Scientist: The target is PRTRC system protein C from Bacteroidota, possibly a single domain of it: MLLAKQLVREFILDDNGQKITLSDPESNWSVQAVLNFYSNTYPILTTAKVSEPVIIDGTILYRFESAIGTKG

The starting nanobody, numbered sequentially along its chain, is: QVQLVESGGGLVQAGGSLRLSCAASGRISSSYIFGWFRQAPGKERDIVAAISWSSGSTYYADSVKGRFTISRDNAKNTVYLQMNSLKPEDTAVYYCNAQDPNSPDGKPLESWGQGTQVTVSS

Predicted starting complex, target first:
Amino acid sequence: MLLAKQLVREFILDDNGQKITLSDPESNWSVQAVLNFYSNTYPILTTAKVSEPVIIDGTILYRFESAIGTKG
Amino acid sequence: QVQLVESGGGLVQAGGSLRLSCAASGRISSSYIFGWFRQAPGKERDIVAAISWSSGSTYYADSVKGRFTISRDNAKNTVYLQMNSLKPEDTAVYYCNAQDPNSPDGKPLESWGQGTQVTVSS
């Protein structure tokens, strides 16, 4: 039996009000693992936090919120 | 990890209603997403509805929109599926699913219940 497919996950890097949509590299990874993966490409994510999930239009939306990009 | 027990399935005439319950035991973090899936004989298991444990945001498959309502009671660790205006096409085993895709150790958590049969007669 195939495992039931999760809702499609979508990841948003929110950098100073700019939203960058990041694809799901592997559906079997935790969201923390996805964040760690993208931190190799976007160093600002090294200190980012993952938001709580919100379901919108059939997708599970996560935001990666960078502390560096939001310093005041 | 959570354990899930479904209840509330049964035989009902078309046009009728049923309420499914999914009782969760164990630790439920705020990142959990609960879902109802269904599987008719010879078919793949399809998503019916989903709800975020923390935000309460929901998703419904097109085939059930306006007829089914997913809800949760955080105090009782229970997720519900209210099924109204049932059709013979809704006949399936209904499964509760719980996922924590943001576990601290990088391993996603997923649990399934045993399933509860819903049969809608014409």

Colleague: All structures and changes in binding here are computational predictions, unconfirmed by measurement.

Scientist: What happens with S52W in CDR2 and S103N in CDR3?

Colleague: The mutant comes out behind in the prediction, with no reliable placement on the target. Binder Ser52 hydrogen-bonds to the backbone of target Pro53, while binder Ser103 only grazes target Ser30. Tryptophan may be too bulky to replace that close contact, though either substitution could be responsible.

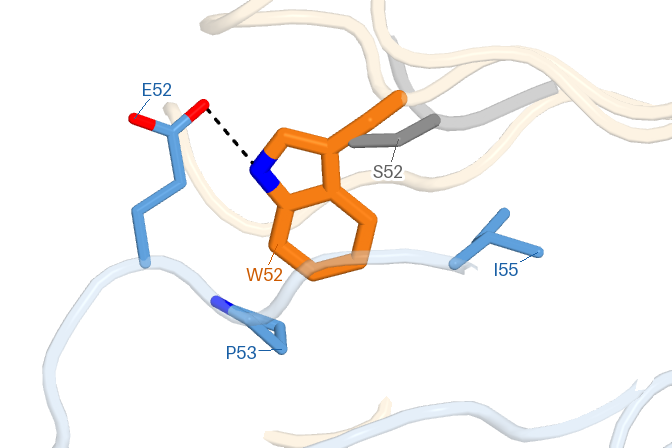
S52W beside target Glu52, Pro53 and Ile55, with the old side chain gray, the new one orange and target residues blue. Each close-up shows one of several predicted models, with close polar atoms joined by dashes; a bond that most other predictions lack is treated as absent in the text.

Scientist: And S30D in CDR1 with I51F in CDR2?

Colleague: The pair is predicted to improve binding and becomes the template. Binder position 30 loses its hydrogen bond to target Glu52, and position 51 still only brushes target Ile55, so the local contacts don't explain the gain. Elsewhere, framework Phe37 moves from target Ala4 to Leu2, and framework Arg45 gains contacts with target Leu2 and Gln6.

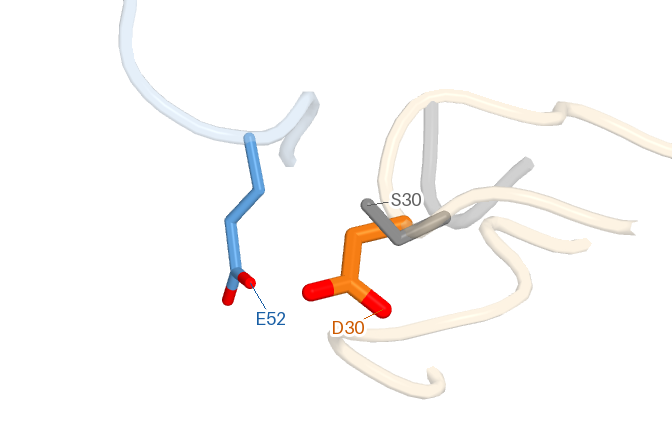
S30D near target Glu52.

Scientist: What about S52M and S55Y, both in CDR2?

Colleague: They come out far behind in the prediction. Both binder serines hydrogen-bond to the backbone of target Pro53, and without them no convincing complex forms. Small hydroxyl side chains probably suit this close approach, consistent with the tryptophan mutant.

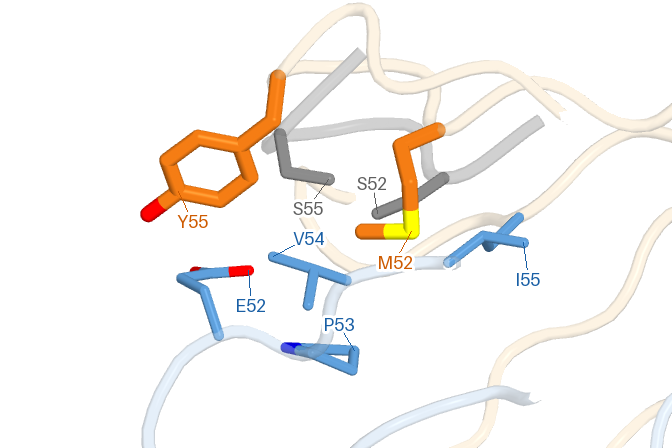
S52M and S55Y beside target Glu52, Pro53, Val54 and Ile55.

Scientist: How does Y59S fare in the same loop?

Colleague: It is predicted to impair binding severely. Binder Tyr59 rests against target Leu7 and Gly58, and the serine mutant cannot be placed with confidence. Serine presumably leaves bare the surface that the aromatic ring covers.

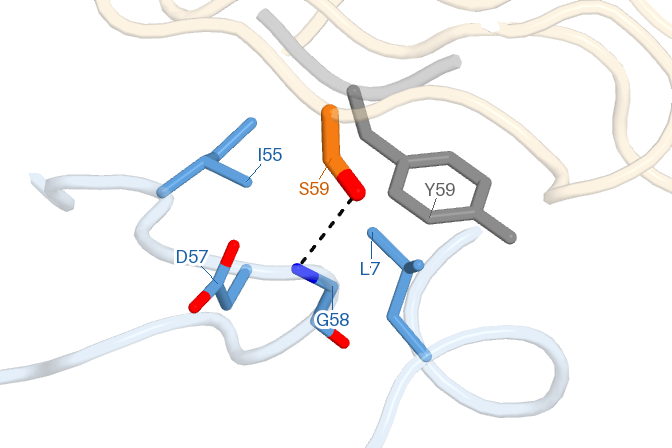
Y59S near target Leu7, Ile55, Asp57 and Gly58.

Scientist: Suppose we combine A50L in CDR2 with Q99F and E110I in CDR3?

Colleague: The prediction puts that far behind, with no dependable binding arrangement. In the template, Ala50 lightly meets target Leu3, Leu7 and Ile55, Gln99 lies against target Met1 and Leu3, and Glu110 hydrogen-bonds to the target's Leu2 backbone. Crowding or the lost bond could be the cause.

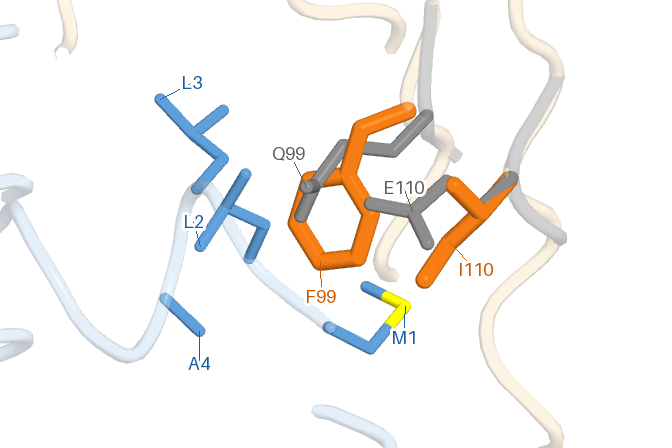
Q99F and E110I laid onto the earlier design's pose, near target Met1, Leu2, Leu3 and Ala4.

Scientist: And Q99Y with E110V?

Colleague: They come out about level in the prediction, so the template stays. Binder Val110 loses the bond to target Leu2, while Tyr99 keeps contact with target Leu3 and adds a hydrogen bond to target Arg9. Gain and loss may cancel.

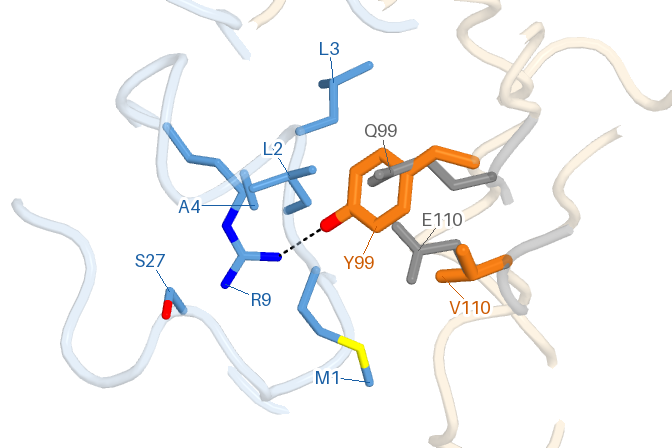
Q99Y and E110V among target Met1, Leu2, Leu3, Ala4, Arg9 and Ser27.

Scientist: What does P108L do in CDR3?

Colleague: It comes out ahead in the prediction and is carried forward. Binder Pro108 contacts target Met1 and Ser30, whereas leucine lies against Met1 and Asn28 and forms a backbone hydrogen bond with Asn28. Leucine has the backbone NH that proline lacks, which plausibly helps. Binder Gly106 and Glu110 also gain bonds to the target's Ser30 and Leu3 backbones, respectively.

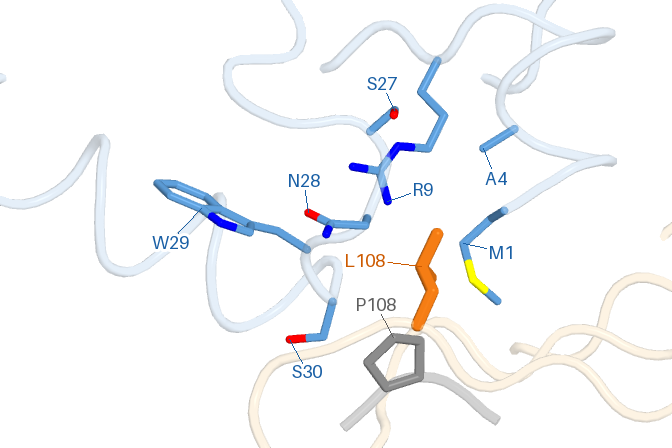
P108L near target Met1, Arg9, Asn28, Trp29 and Ser30.

Scientist: How about Y32F in CDR1, with S103P and D105E in CDR3?

Colleague: Together they are predicted to improve binding, and all three enter the template. Binder positions 32 and 105 make no lasting target contact before or after, and 103 still just skims target Ser30. Binder Asn102 gains a hydrogen bond to the target's Gln32 backbone, but Gln99 and Pro101 lose some packing. Proline might stiffen the loop, though the contacts offer no clear explanation.

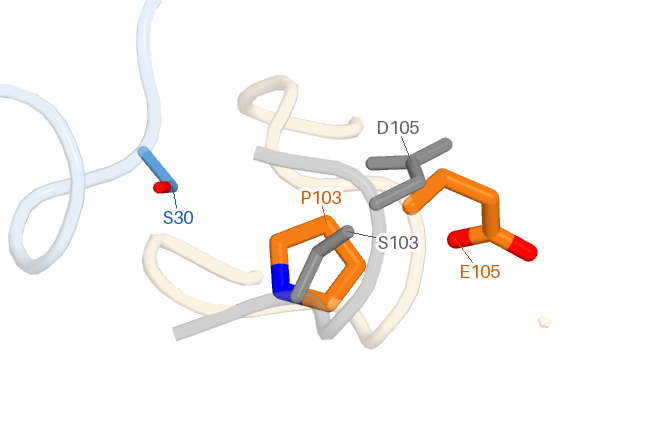
S103P and D105E near target Ser30.

Scientist: Then P103R with E110I?

Colleague: That mutant falls far behind in the prediction. Binder Glu110 now hydrogen-bonds to the backbones of target Leu2, Leu3 and Ala4, and isoleucine retains none of this. Arg103 only grazes target Ser30 and Gln32, and the binder shifts, pulling framework Phe37 and Arg45 off target Leu2. Glutamate may matter more here than when valine was tried and it bonded only to Leu2.

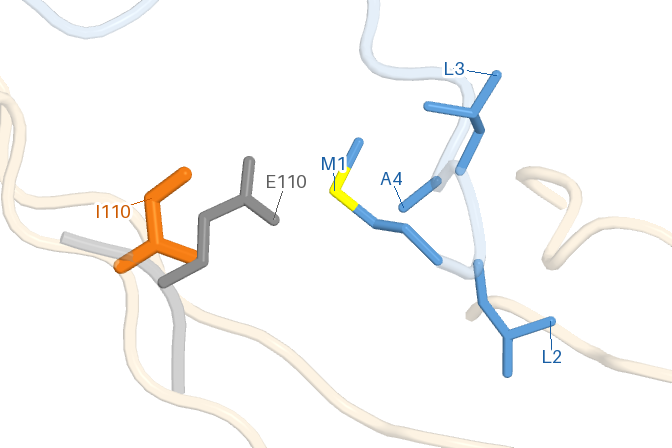
E110I beside target Met1, Leu2, Leu3 and Ala4.

Scientist: What of N97V and N102S, both in CDR3?

Colleague: Binding is predicted to improve, making this the template. Binder Val97 contacts target Leu3 as asparagine did, perhaps as a better hydrophobic match, and binder Ile33 gains target Ile55. Ser102 gives up hydrogen bonds to the target's Val31 and Gln32 backbones, so those appear dispensable. Neither substitution can take the credit alone.

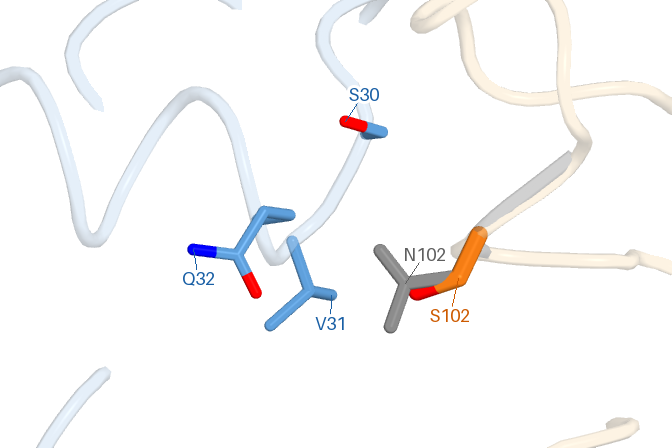
N102S near target Ser30, Val31 and Gln32.

Scientist: And shortening two side chains with Q99N and E110D?

Colleague: The mutant comes out far behind in the prediction. Binder Asn99 settles against target Leu3, which glutamine only brushed. Asp110 keeps the bond to the target's Leu3 backbone but loses those to Leu2 and Ala4, suggesting that the charge is not enough without the reach.

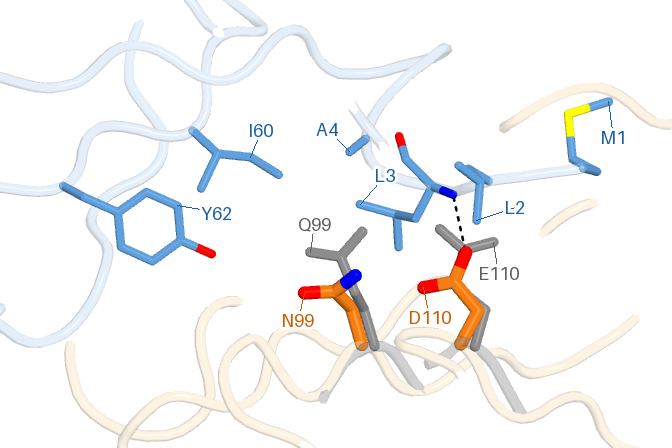
E110D and Q99N near target Met1, Leu2, Leu3, Ala4, Ile60 and Tyr62.

Scientist: What follows from P101T, G106D and L108P in CDR3?

Colleague: They are predicted to impair binding greatly. Binder Thr101 still touches target Val31 but loses proline's backbone bond to it. Asp106 and Pro108 make no steady contact, forfeiting bonds to target Ser30 and Asn28. The loop seems to lose its backbone pairing with the target.

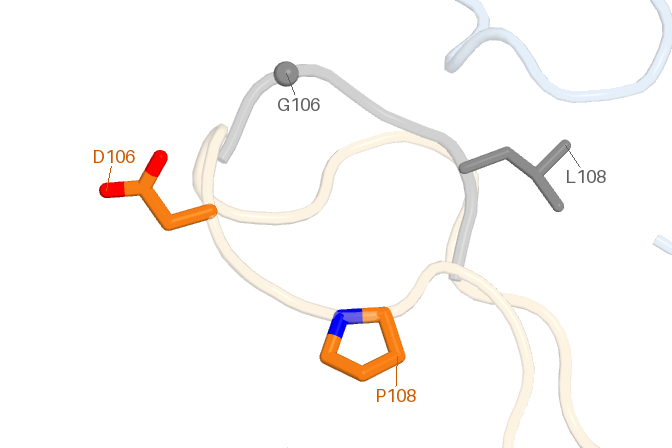
L108P and G106D, with the old binder laid onto the new pose and no target residue near enough to draw.

Scientist: And P101L with E110D?

Colleague: The prediction places them far behind. Binder Leu101 keeps the backbone bond to target Val31 but packs against target Tyr62 instead. Asp110 again bonds only to target Leu3. That recurring loss points toward aspartate, though it is never tested alone.

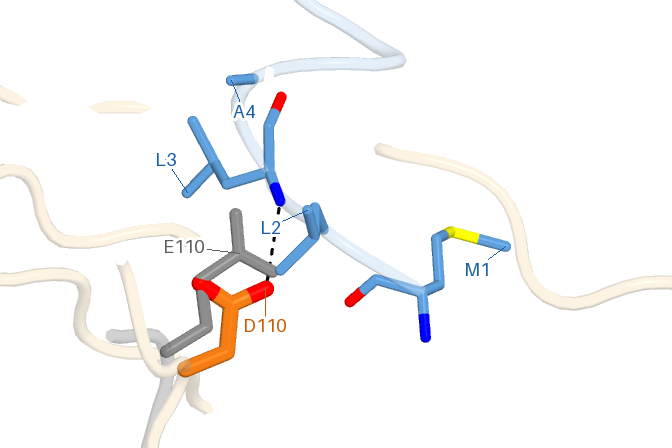
E110D beside target Met1, Leu2, Leu3 and Ala4.

Scientist: How do A50K and P101V fare?

Colleague: They are predicted to impair binding sharply, and no trustworthy complex emerges. Binder Ala50 sits near target Leu7 and Ile55, hydrophobic neighbors that probably suit a long, charged lysine poorly. Replacing binder Pro101 may also disturb the pairing with target Val31.

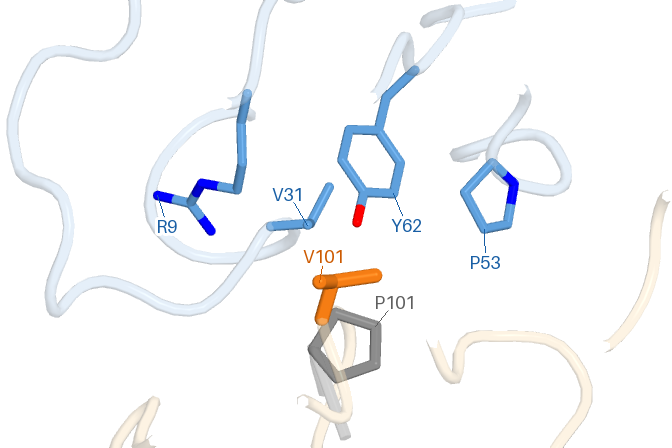
P101V near target Arg9, Val31, Pro53 and Tyr62.

Scientist: What about S57P in CDR2?

Colleague: It comes out behind in the prediction. Binder Ser57 touches target Val54 and Ile55 and hydrogen-bonds to the Ile55 backbone. Proline, which cannot donate a hydrogen bond, keeps only Val54. Binder Ser55 also loses its bond to target Pro53, suggesting a disturbed loop.

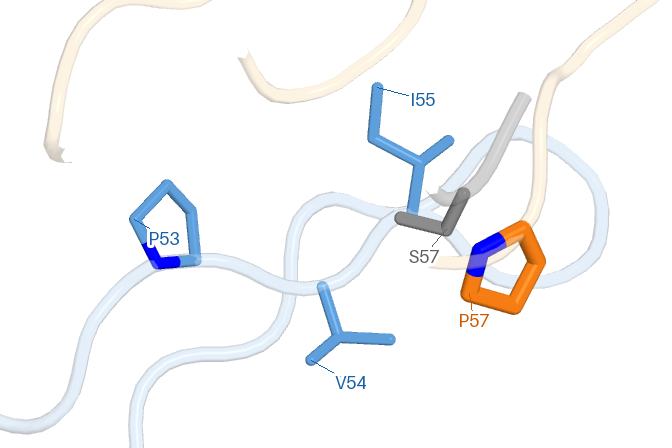
S57P beside target Pro53, Val54 and Ile55.

Scientist: And Q99E with L108P?

Colleague: This pair is predicted to impair binding. Binder Glu99 gains a salt bridge with target Arg9, but Pro108 loses target Met1 and Asn28. The salt bridge apparently cannot offset reversing an earlier gain.

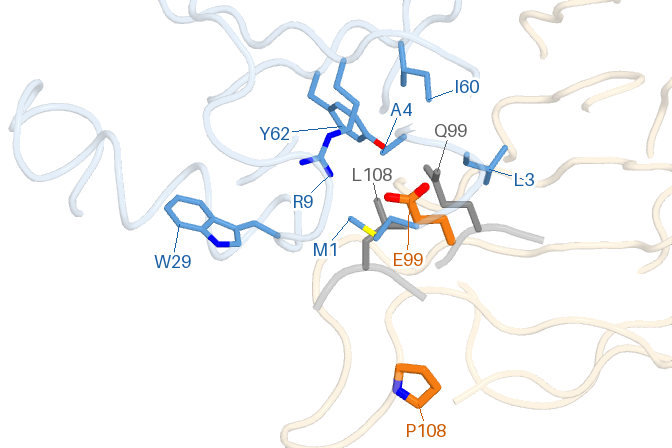
Q99E and L108P near target Met1, Leu3, Ala4, Arg9, Trp29, Ile60 and Tyr62.

Scientist: What does Q99V do by itself?

Colleague: It lands behind in the prediction. Binder Gln99 lightly touches target Leu3, Ala4, Ile60 and Tyr62, while valine rests on Leu3 alone. Binder Val97 loses target Leu3 and binder Ile33 loses target Ile55, so the new contact may come at their expense.

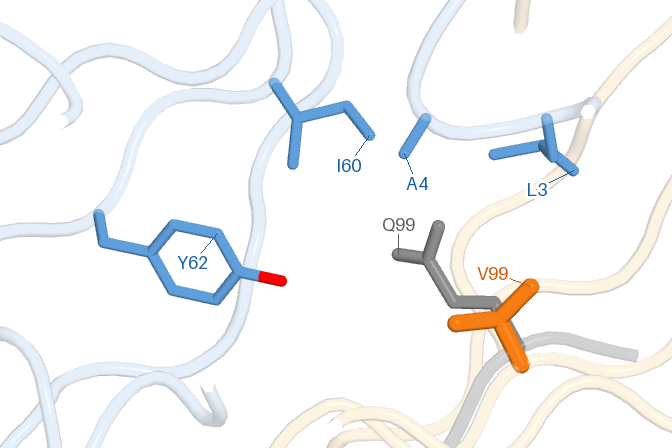
Q99V near target Leu3, Ala4, Ile60 and Tyr62.

Scientist: Which design is best overall?

Colleague: The template carrying S30D, Y32F, I51F, N97V, N102S, S103P, D105E and P108L comes out far ahead of the start in the prediction, with a confidently modelled interface: QVQLVESGGGLVQAGGSLRLSCAASGRISDSFIFGWFRQAPGKERDIVAAFSWSSGSTYYADSVKGRFTISRDNAKNTVYLQMNSLKPEDTAVYYCVAQDPSPPEGKLLESWGQGTQVTVSS

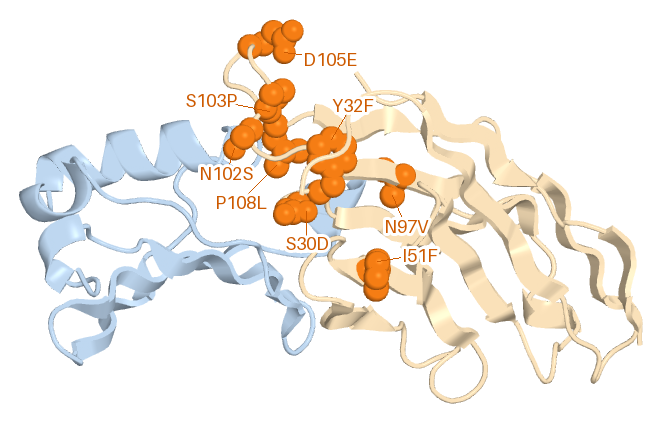
The final complex, with the target pale blue, the binder pale orange and side chains that differ from the start as orange spheres.

Scientist: So what does this target want from a binder?

Colleague: The predictions favor hydrogen bonds to its backbone, supported by hydrophobic packing. In CDR2, that means serines at 52, 55 and 57 along target Pro53 to Ile55, and an aromatic Tyr59 over target Leu7 and Gly58. In CDR3, they favor Pro101, Gly106 and Leu108 bonding to target Val31, Ser30 and Asn28, and Glu110 reaching the backbone from target Leu2 to Ala4. Binder Ile33, Phe37 and Val97 supply hydrophobic cover for target Leu3.

They disfavor serine at binder position 59, proline at 57 or 108, and valine at 99. On weaker evidence from combined substitutions, they also disfavor bulky side chains at 50, 52 and 55, replacing Pro101 or Gly106, and aspartate or isoleucine at 110.